# Substitutions in a nanobody against a GntR family regulator

The target was a GntR family transcriptional regulator from Actinomycetes, possibly a single domain of it.

Target sequence: MHERVAAAVRRAVASGELVRGSRLPTARELADRFGVNTNTVLRGYRQLSGEGLIELRRGRGAVVVGEADLARLNRLVDELLAEAARVGMSRGELVALLTRRS

Starting nanobody, numbered sequentially along the chain: QVQLQESGGGLVQPGGSLRLSCSASGSISSFNAMGWYRQALGKQRELVANIFSGGLKIYIDSVKGRFTISRDNAKNMVYLQMNSLKPEDTAVYFCNAVRYDPDDPGGSTEYWGQGTQVTVSS

Predicted structure:
Amino acid sequence: MHERVAAAVRRAVASGELVRGSRLPTARELADRFGVNTNTVLRGYRQLSGEGLIELRRGRGAVVVGEADLARLNRLVDELLAEAARVGMSRGELVALLTRRS
Amino acid sequence: QVQLQESGGGLVQPGGSLRLSCSASGSISSFNAMGWYRQALGKQRELVANIFSGGLKIYIDSVKGRFTISRDNAKNMVYLQMNSLKPEDTAVYFCNAVRYDPDDPGGSTEYWGQGTQVTVSS
């Protein structure tokens, strides 16, 4: 069940159905709807928070904070990969470059 | 007092599609969750697809990728698009909505439609 919740949120954010600022149901609302323990839902929410996708607010549920930022980052990564390919830079060379600059 | 009425059920071949509609007699914007349950002959009613007021959708594993729930708050409608139907999807499908009372943790109001039959048979 907690994996189902986490996957559903990831899919919804990736598709644009949920955006930065979207409120998720409280863990209690979700647990009551699906007949599961609230700790099971909270486990899924904590996993999503650890991934940077949502922010947990003590006693107030969860809010989407990622994906708009990740979608932008992914677009920049795609542009970087395209540029590397154009100039003949291998993936290994690109990884080495990123490692040196960090 | 909100009344829910389903439509769109029927007989379809395996692999076919149906779109179920649920019409509400009042505003659905106050519901915390709306969804579709189904009950096959001799089995318990089960939640199939759910949409929360914030837009989060959750499905049971057996329909994931084949069914899509959606809602239109302006028209007070909830839909279930059912693709790639299988004989095991045969059931009476019920529209359901729930409102939770934020001031009473045990308090909720639940509404049910009358049900619409979906039969998938070769």
């Amino acid at each position: 069940m907690h994996e189902r919740v986490a996957a559903a949120v990831r899919r919804a954010v990736a598709s644009g159905e949920l955006v930065r600022g979207s409120r998720l149901p409280t863990a209690r609302e979700l647990a009551d709807r699906f007949g599961v323990n609230t700790n099971t839902v909270l486990r899924g929410y904590r996993q999503l928070s650890g991934e940077g996708l949502i922010e947990l607010r003590r006693g107030r549920g969860a809010v989407v904070v990622g994906e708009a930022d990740l979608a932008r980052l992914n677009r920049l990564v795609d542009e970087l990969l395209a540029e590397a390919a154009r100039v003949g830079m291998s993936r290994g060379e690109l990884v080495a470059l990123l490692t040196r600059r960090s | 007092q909100v009344q829910l009425q389903e439509s769109g059920g029927g007989l379809v071949q395996p692999g076919g599609s149906l779109r179920l509609s649920c019409s509400a007699s009042g505003s659905i914007s106050s519901f915390n969750a709306m969804g579709w349950y189904r009950q096959a002959l001799g089995k318990q009613r089960e939640l199939v697809a759910n949409i929360f007021s914030g837009g989060l959708k959750i499905y049971i594993d057996s329909v994931k990728g084949r069914f899509t729930i959606s809602r239109d708050n302006a028209k007070n409608m909830v839909y279930l698009q059912m693709n790639s139907l299988k004989p095991e999807d045969t059931a009476v499908y019920f529209c359901n909505a729930v409102r939770y009372d934020p001031d009473d943790p045990g308090g909720s109001t639940e509404y049910w439609g009358q049900g619409t039959q979906v039969t998938v048979s070769s």

All structures and binding effects here are model predictions, and experiments might show something different.

## CDR2 and the neighboring loops

After G54A, the binder was predicted to bind more loosely. Its G54, in CDR2, had only grazed target L18 and R23, and alanine added just a glancing contact with target E17. These contacts did not explain the loss, though glycine may have allowed a backbone shape or close approach that alanine could not. The starting design remained the current lead.

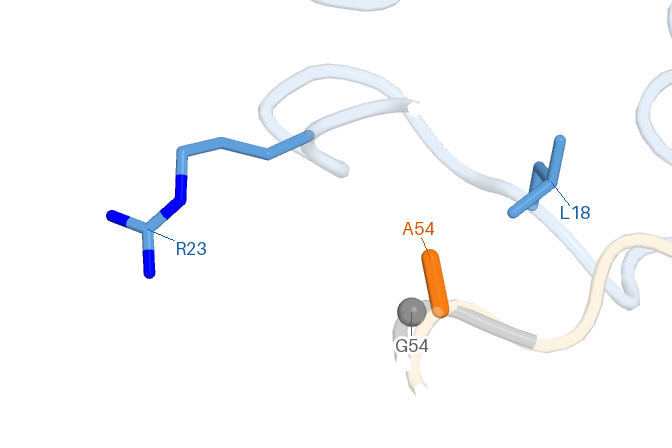
G54A beside target L18 and R23, with the old side chain in gray, the new one in orange and target residues in blue. Here and below, any dashes link polar atoms that lie close in one sampled model; the description keeps to bonds found in a majority of the models.

The mutant N32M+V98E+P105R was computed to be strongly destabilizing for binding. In the current lead, N32 in CDR1 hydrogen-bonded to target E29, while in CDR3, V98 rested on target R33 and P105 brushed target R28. The mutant could not be placed reliably on the target, and no single substitution could be blamed.

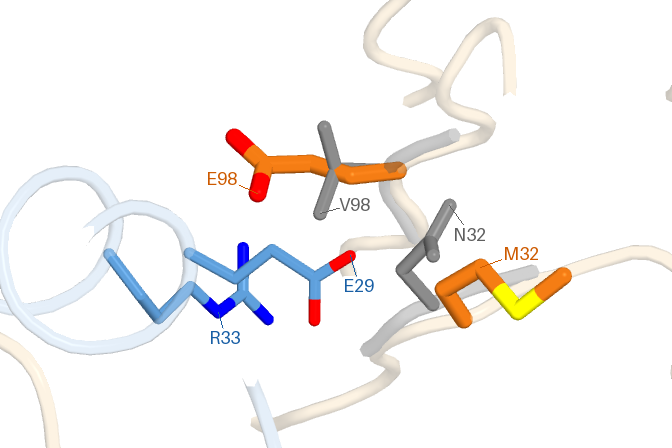
N32M and V98E laid onto the earlier design's pose, with target E29 and R33.

With L56F, the modelled binder held the target more firmly, and this mutant became the current lead. Leucine at this CDR2 position had packed against target A8, V9, L18 and P25. Phenylalanine kept those partners and also reached A12, L24 and L30, suggesting that the larger ring filled this hydrophobic patch more completely.

Elsewhere, binder Y37 gained packing on target R33, and binder K57 traded its salt bridge with target E17 for a backbone hydrogen bond. Binder L47 and F52 lost their packing on target F34.

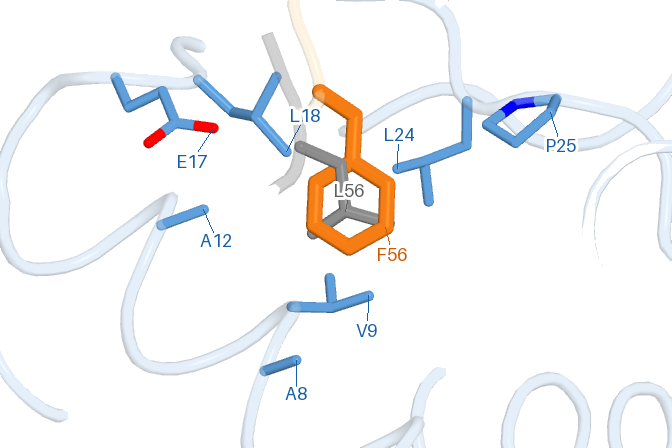
L56F among target A8, V9, A12, E17, L18, L24 and P25.

After N32Y+F52Y+G54L, binding was expected to be far looser. Binder N32 had hydrogen-bonded to and packed on target E29, and F52 in CDR2 had lain against target P25, E29, L30 and R33. Every substitution added bulk, so crowding was plausible, but there was no dependable complex in which to check it.

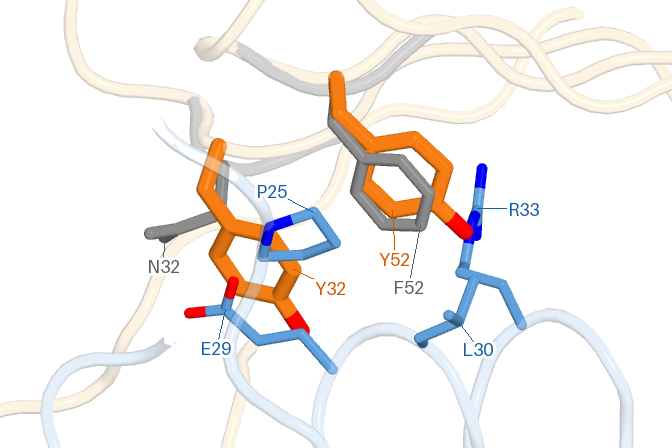
F52Y and N32Y superimposed on the earlier pose, with target P25, E29, L30 and R33.

For S53N+F56L+G106D, the predicted verdict was a large loss of binding, with no clear docking arrangement. Binder S53 had made no lasting target contact, and G106 in CDR3 had only skimmed target R28. Reverting F56 gave up the ring's wider reach, but leucine had supported a bound pose in the starting design, so the other substitutions may have contributed.

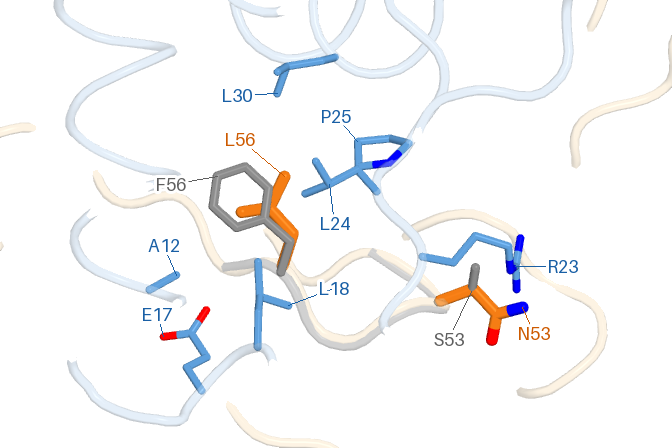
F56L and S53N on the earlier pose, with target A12, E17, L18, R23, L24, P25 and L30.

With N32E+G54Y+I58A, the binder was predicted to hold the target far less firmly, and its placement became uncertain. Its I58, in CDR2, had packed against target L30, R33 and F34, a surface that alanine would struggle to cover. A negative charge near target E29 and a ring at binder position 54 were other possible costs.

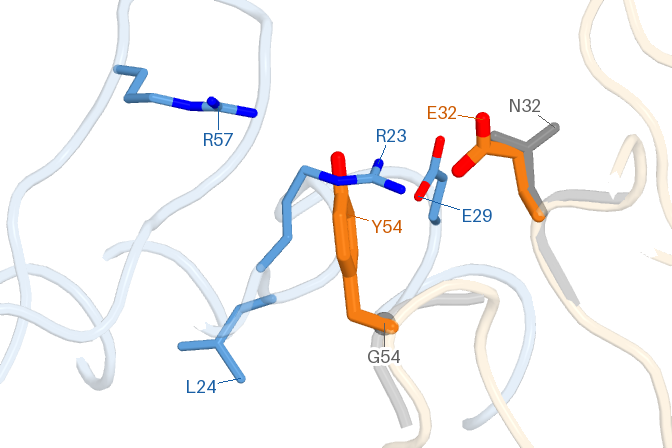
G54Y and N32E overlaid on the earlier pose, with target R23, L24, E29 and R57.

After G54F alone, computed binding was far looser, and no convincing complex emerged. An aromatic ring in place of the glycine beside target L18 and R23 was thus enough for a large loss. Together with the milder loss from alanine, this suggested that a position with little contact can still have strict limits on space or backbone shape.

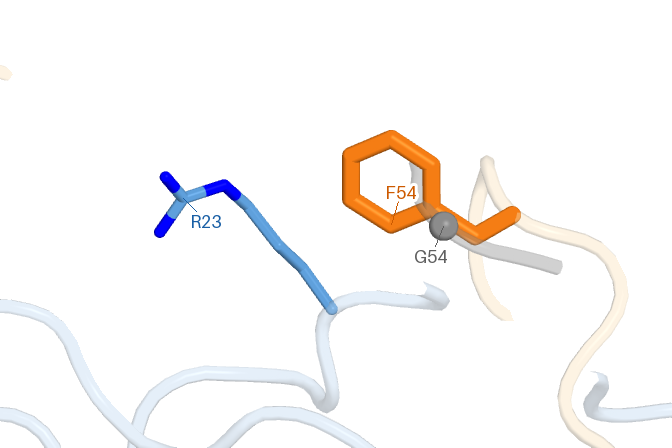
G54F next to target R23.

## Facing the target helix around E29 and R33

The CDR1 substitution A33D was predicted to destabilize binding severely. Binder A33 had lightly touched target R33, so an aspartate might have seemed a natural salt-bridge partner, yet the mutant had no reliable bound pose. A carboxylate needs room and good geometry to repay the cost of shedding water, and this site may have offered neither.

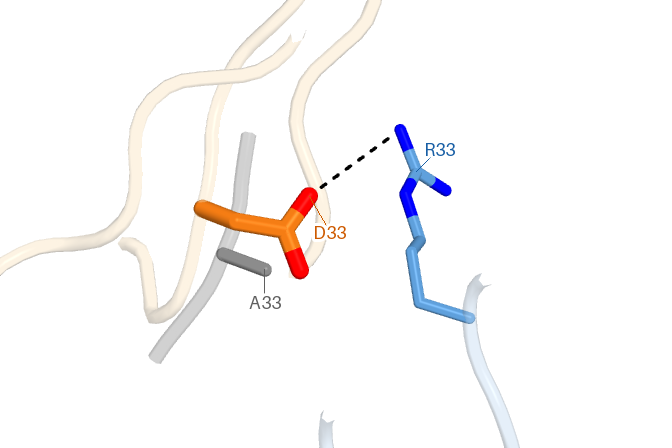
Binder A33D next to target R33.

With Y100H in CDR3, the modelled binder held the target less firmly. Histidine packed on target E29 as tyrosine had, but binder N32 lost its own packing on that residue. The larger tyrosine ring may have better supported the fit of both loops around E29. The L56F design stayed the current lead.

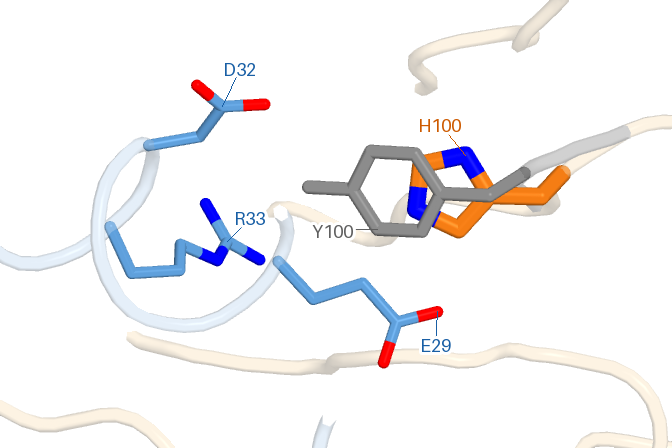
Y100H with target E29, D32 and R33.

## CDR2 and the target surface around P25

After G54D, the binder was expected to bind far more loosely, and it could not be docked with confidence. Target R23 was close to the original glycine, but offering it an opposite charge brought no rescue. Small, aromatic and acidic replacements had each failed here, which pointed to a need for glycine itself.

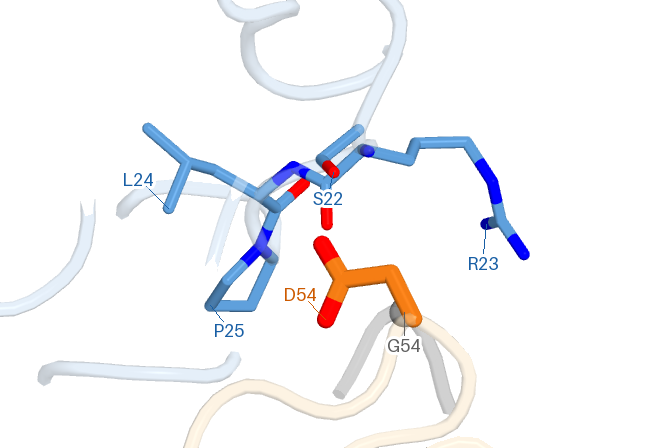
G54D laid onto the earlier pose, with target S22, R23, L24 and P25.

The computed verdict on F56P was also a severe loss of binding, with no trustworthy pose. Proline removed the ring that had spread across the target's hydrophobic patch. It also restricts the backbone and lacks an amide hydrogen, so it may have distorted CDR2.

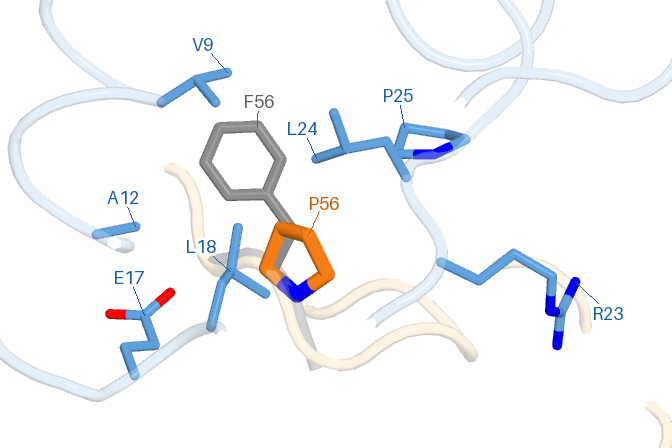
F56P on the earlier pose, with target V9, A12, E17, L18, R23, L24 and P25.

With G35P+F52V+Y100L, the predicted hold on the target was far weaker, and the complex was poorly defined. Binder G35, in CDR1, had only just reached target R33. The mutant put a rigid residue there and removed the F52 and Y100 rings, both of which had leaned on target E29. Any of these changes could have mattered.

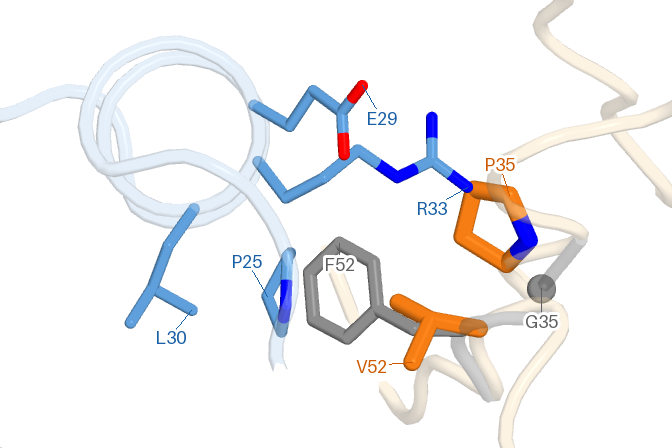
F52V and G35P superimposed on the earlier pose, with target P25, E29, L30 and R33.

After F52L alone, modelled binding was far looser, again without a credible pose. Leucine preserved hydrophobic character, but that was not sufficient. The flat phenylalanine ring probably fitted across target P25, E29, L30 and R33 in a way that a branched side chain could not.

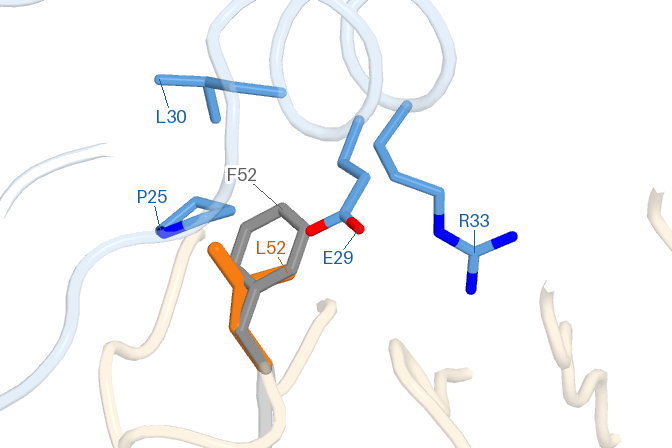
F52L overlaid on the earlier pose, with target P25, E29, L30 and R33.

## CDR3, CDR1 and the target's charged helix

S108K was predicted to stabilize binding, and it joined L56F in the current lead. The CDR3 serine had made no persistent contact, whereas lysine packed against target D32 and formed a salt bridge with it. Binder E110 also gained a salt bridge with target R33. Lysine's length and positive charge probably let it reach the aspartate and helped settle the loop against the helix.

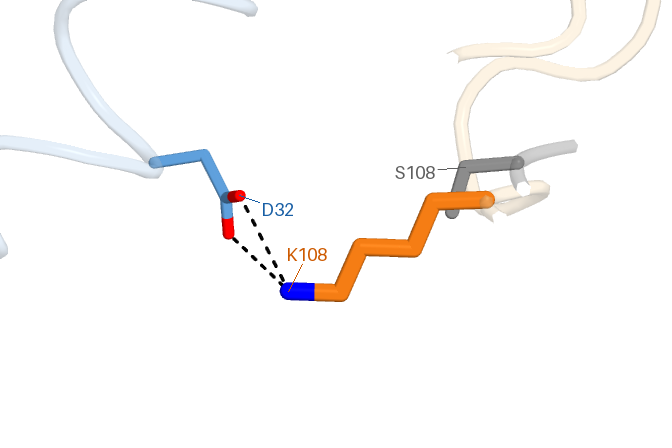
S108K with target D32.

With D101A, the modelled binder held the target about as firmly as before. This CDR3 residue hydrogen-bonded to target R28 through its backbone, and alanine kept that bond, which probably explained why the side chain mattered little. The substitution was not carried forward.

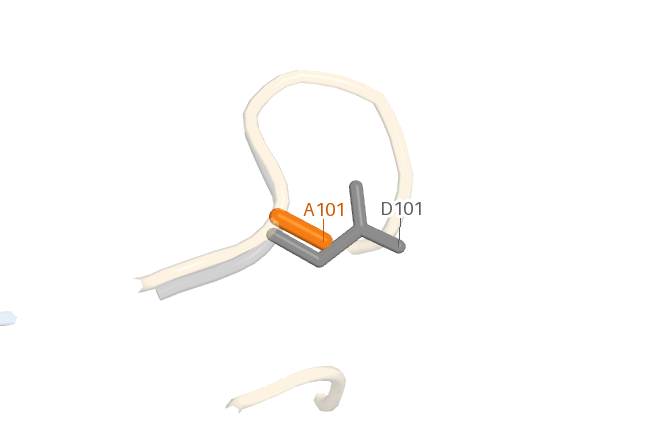
D101A, with no target residue close enough to be drawn.

After N32D+V98A+P102E, the binder was predicted to bind more tightly, and all three substitutions entered the current lead. Binder D32 still packed on target E29, but the earlier hydrogen bond gave way to a close approach of like charges. Binder A98 only brushed target R33, where valine had packed, and binder E102 lost proline's faint contact with target R28. These contacts did not explain the gain, and none of the substitutions was tested alone.

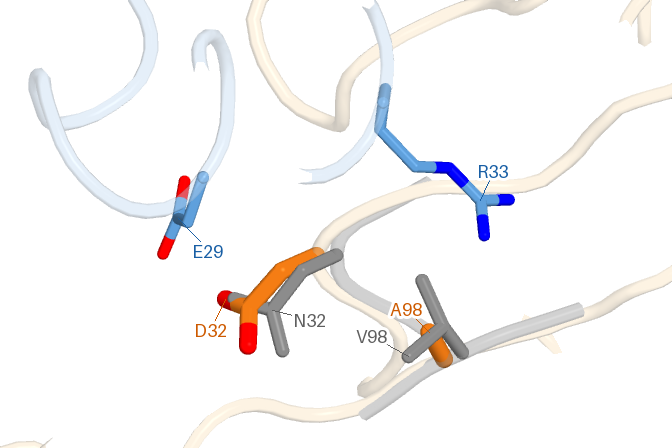
N32D and V98A with target E29 and R33.

## The whole interface

The best design was N32D+L56F+V98A+P102E+S108K. It was predicted to bind far better than the starting nanobody, with a confidently modelled interface.

Final sequence: QVQLQESGGGLVQPGGSLRLSCSASGSISSFDAMGWYRQALGKQRELVANIFSGGFKIYIDSVKGRFTISRDNAKNMVYLQMNSLKPEDTAVYFCNAARYDEDDPGGKTEYWGQGTQVTVSS

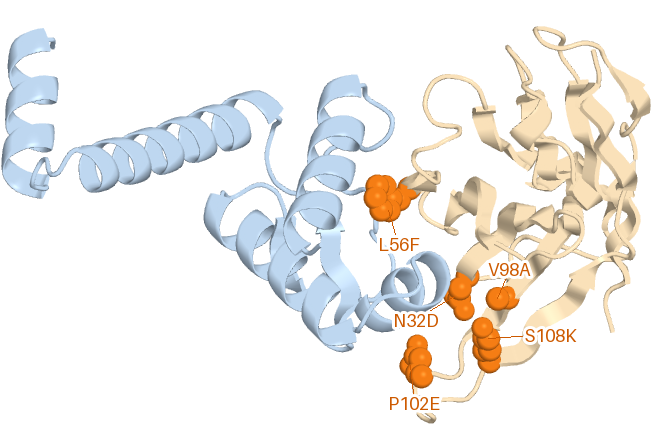
The final complex, with the target in pale blue, the binder in pale orange and side chains that differ from the start as orange spheres.

Against the target's hydrophobic surface, the predictions favored phenylalanine at binder position 56, covering the patch around target V9, L18 and P25, and at position 52, spanning target P25 and R33. Glycine was preferred at position 54. Binder I58 extended the packing to target F34, although its role was never isolated.

Along the target's charged helix, they favored tyrosine over histidine at binder position 100 and a lysine at 108 to pair with target D32. In the final model, target R33 was held by hydrogen bonds from binder Y37, N50 and N96 and a salt bridge from E110, with the small A33 alongside. Target R28 was met largely by the CDR3 backbone, where the side chain at 101 appeared dispensable. Binder D32, A98 and E102 were supported only as a set.

The predictions argued against adding a side chain at binder position 54, replacing the ring at 52 with leucine, placing proline at 56, or putting aspartate at 33 or 54 simply because a target arginine lay nearby.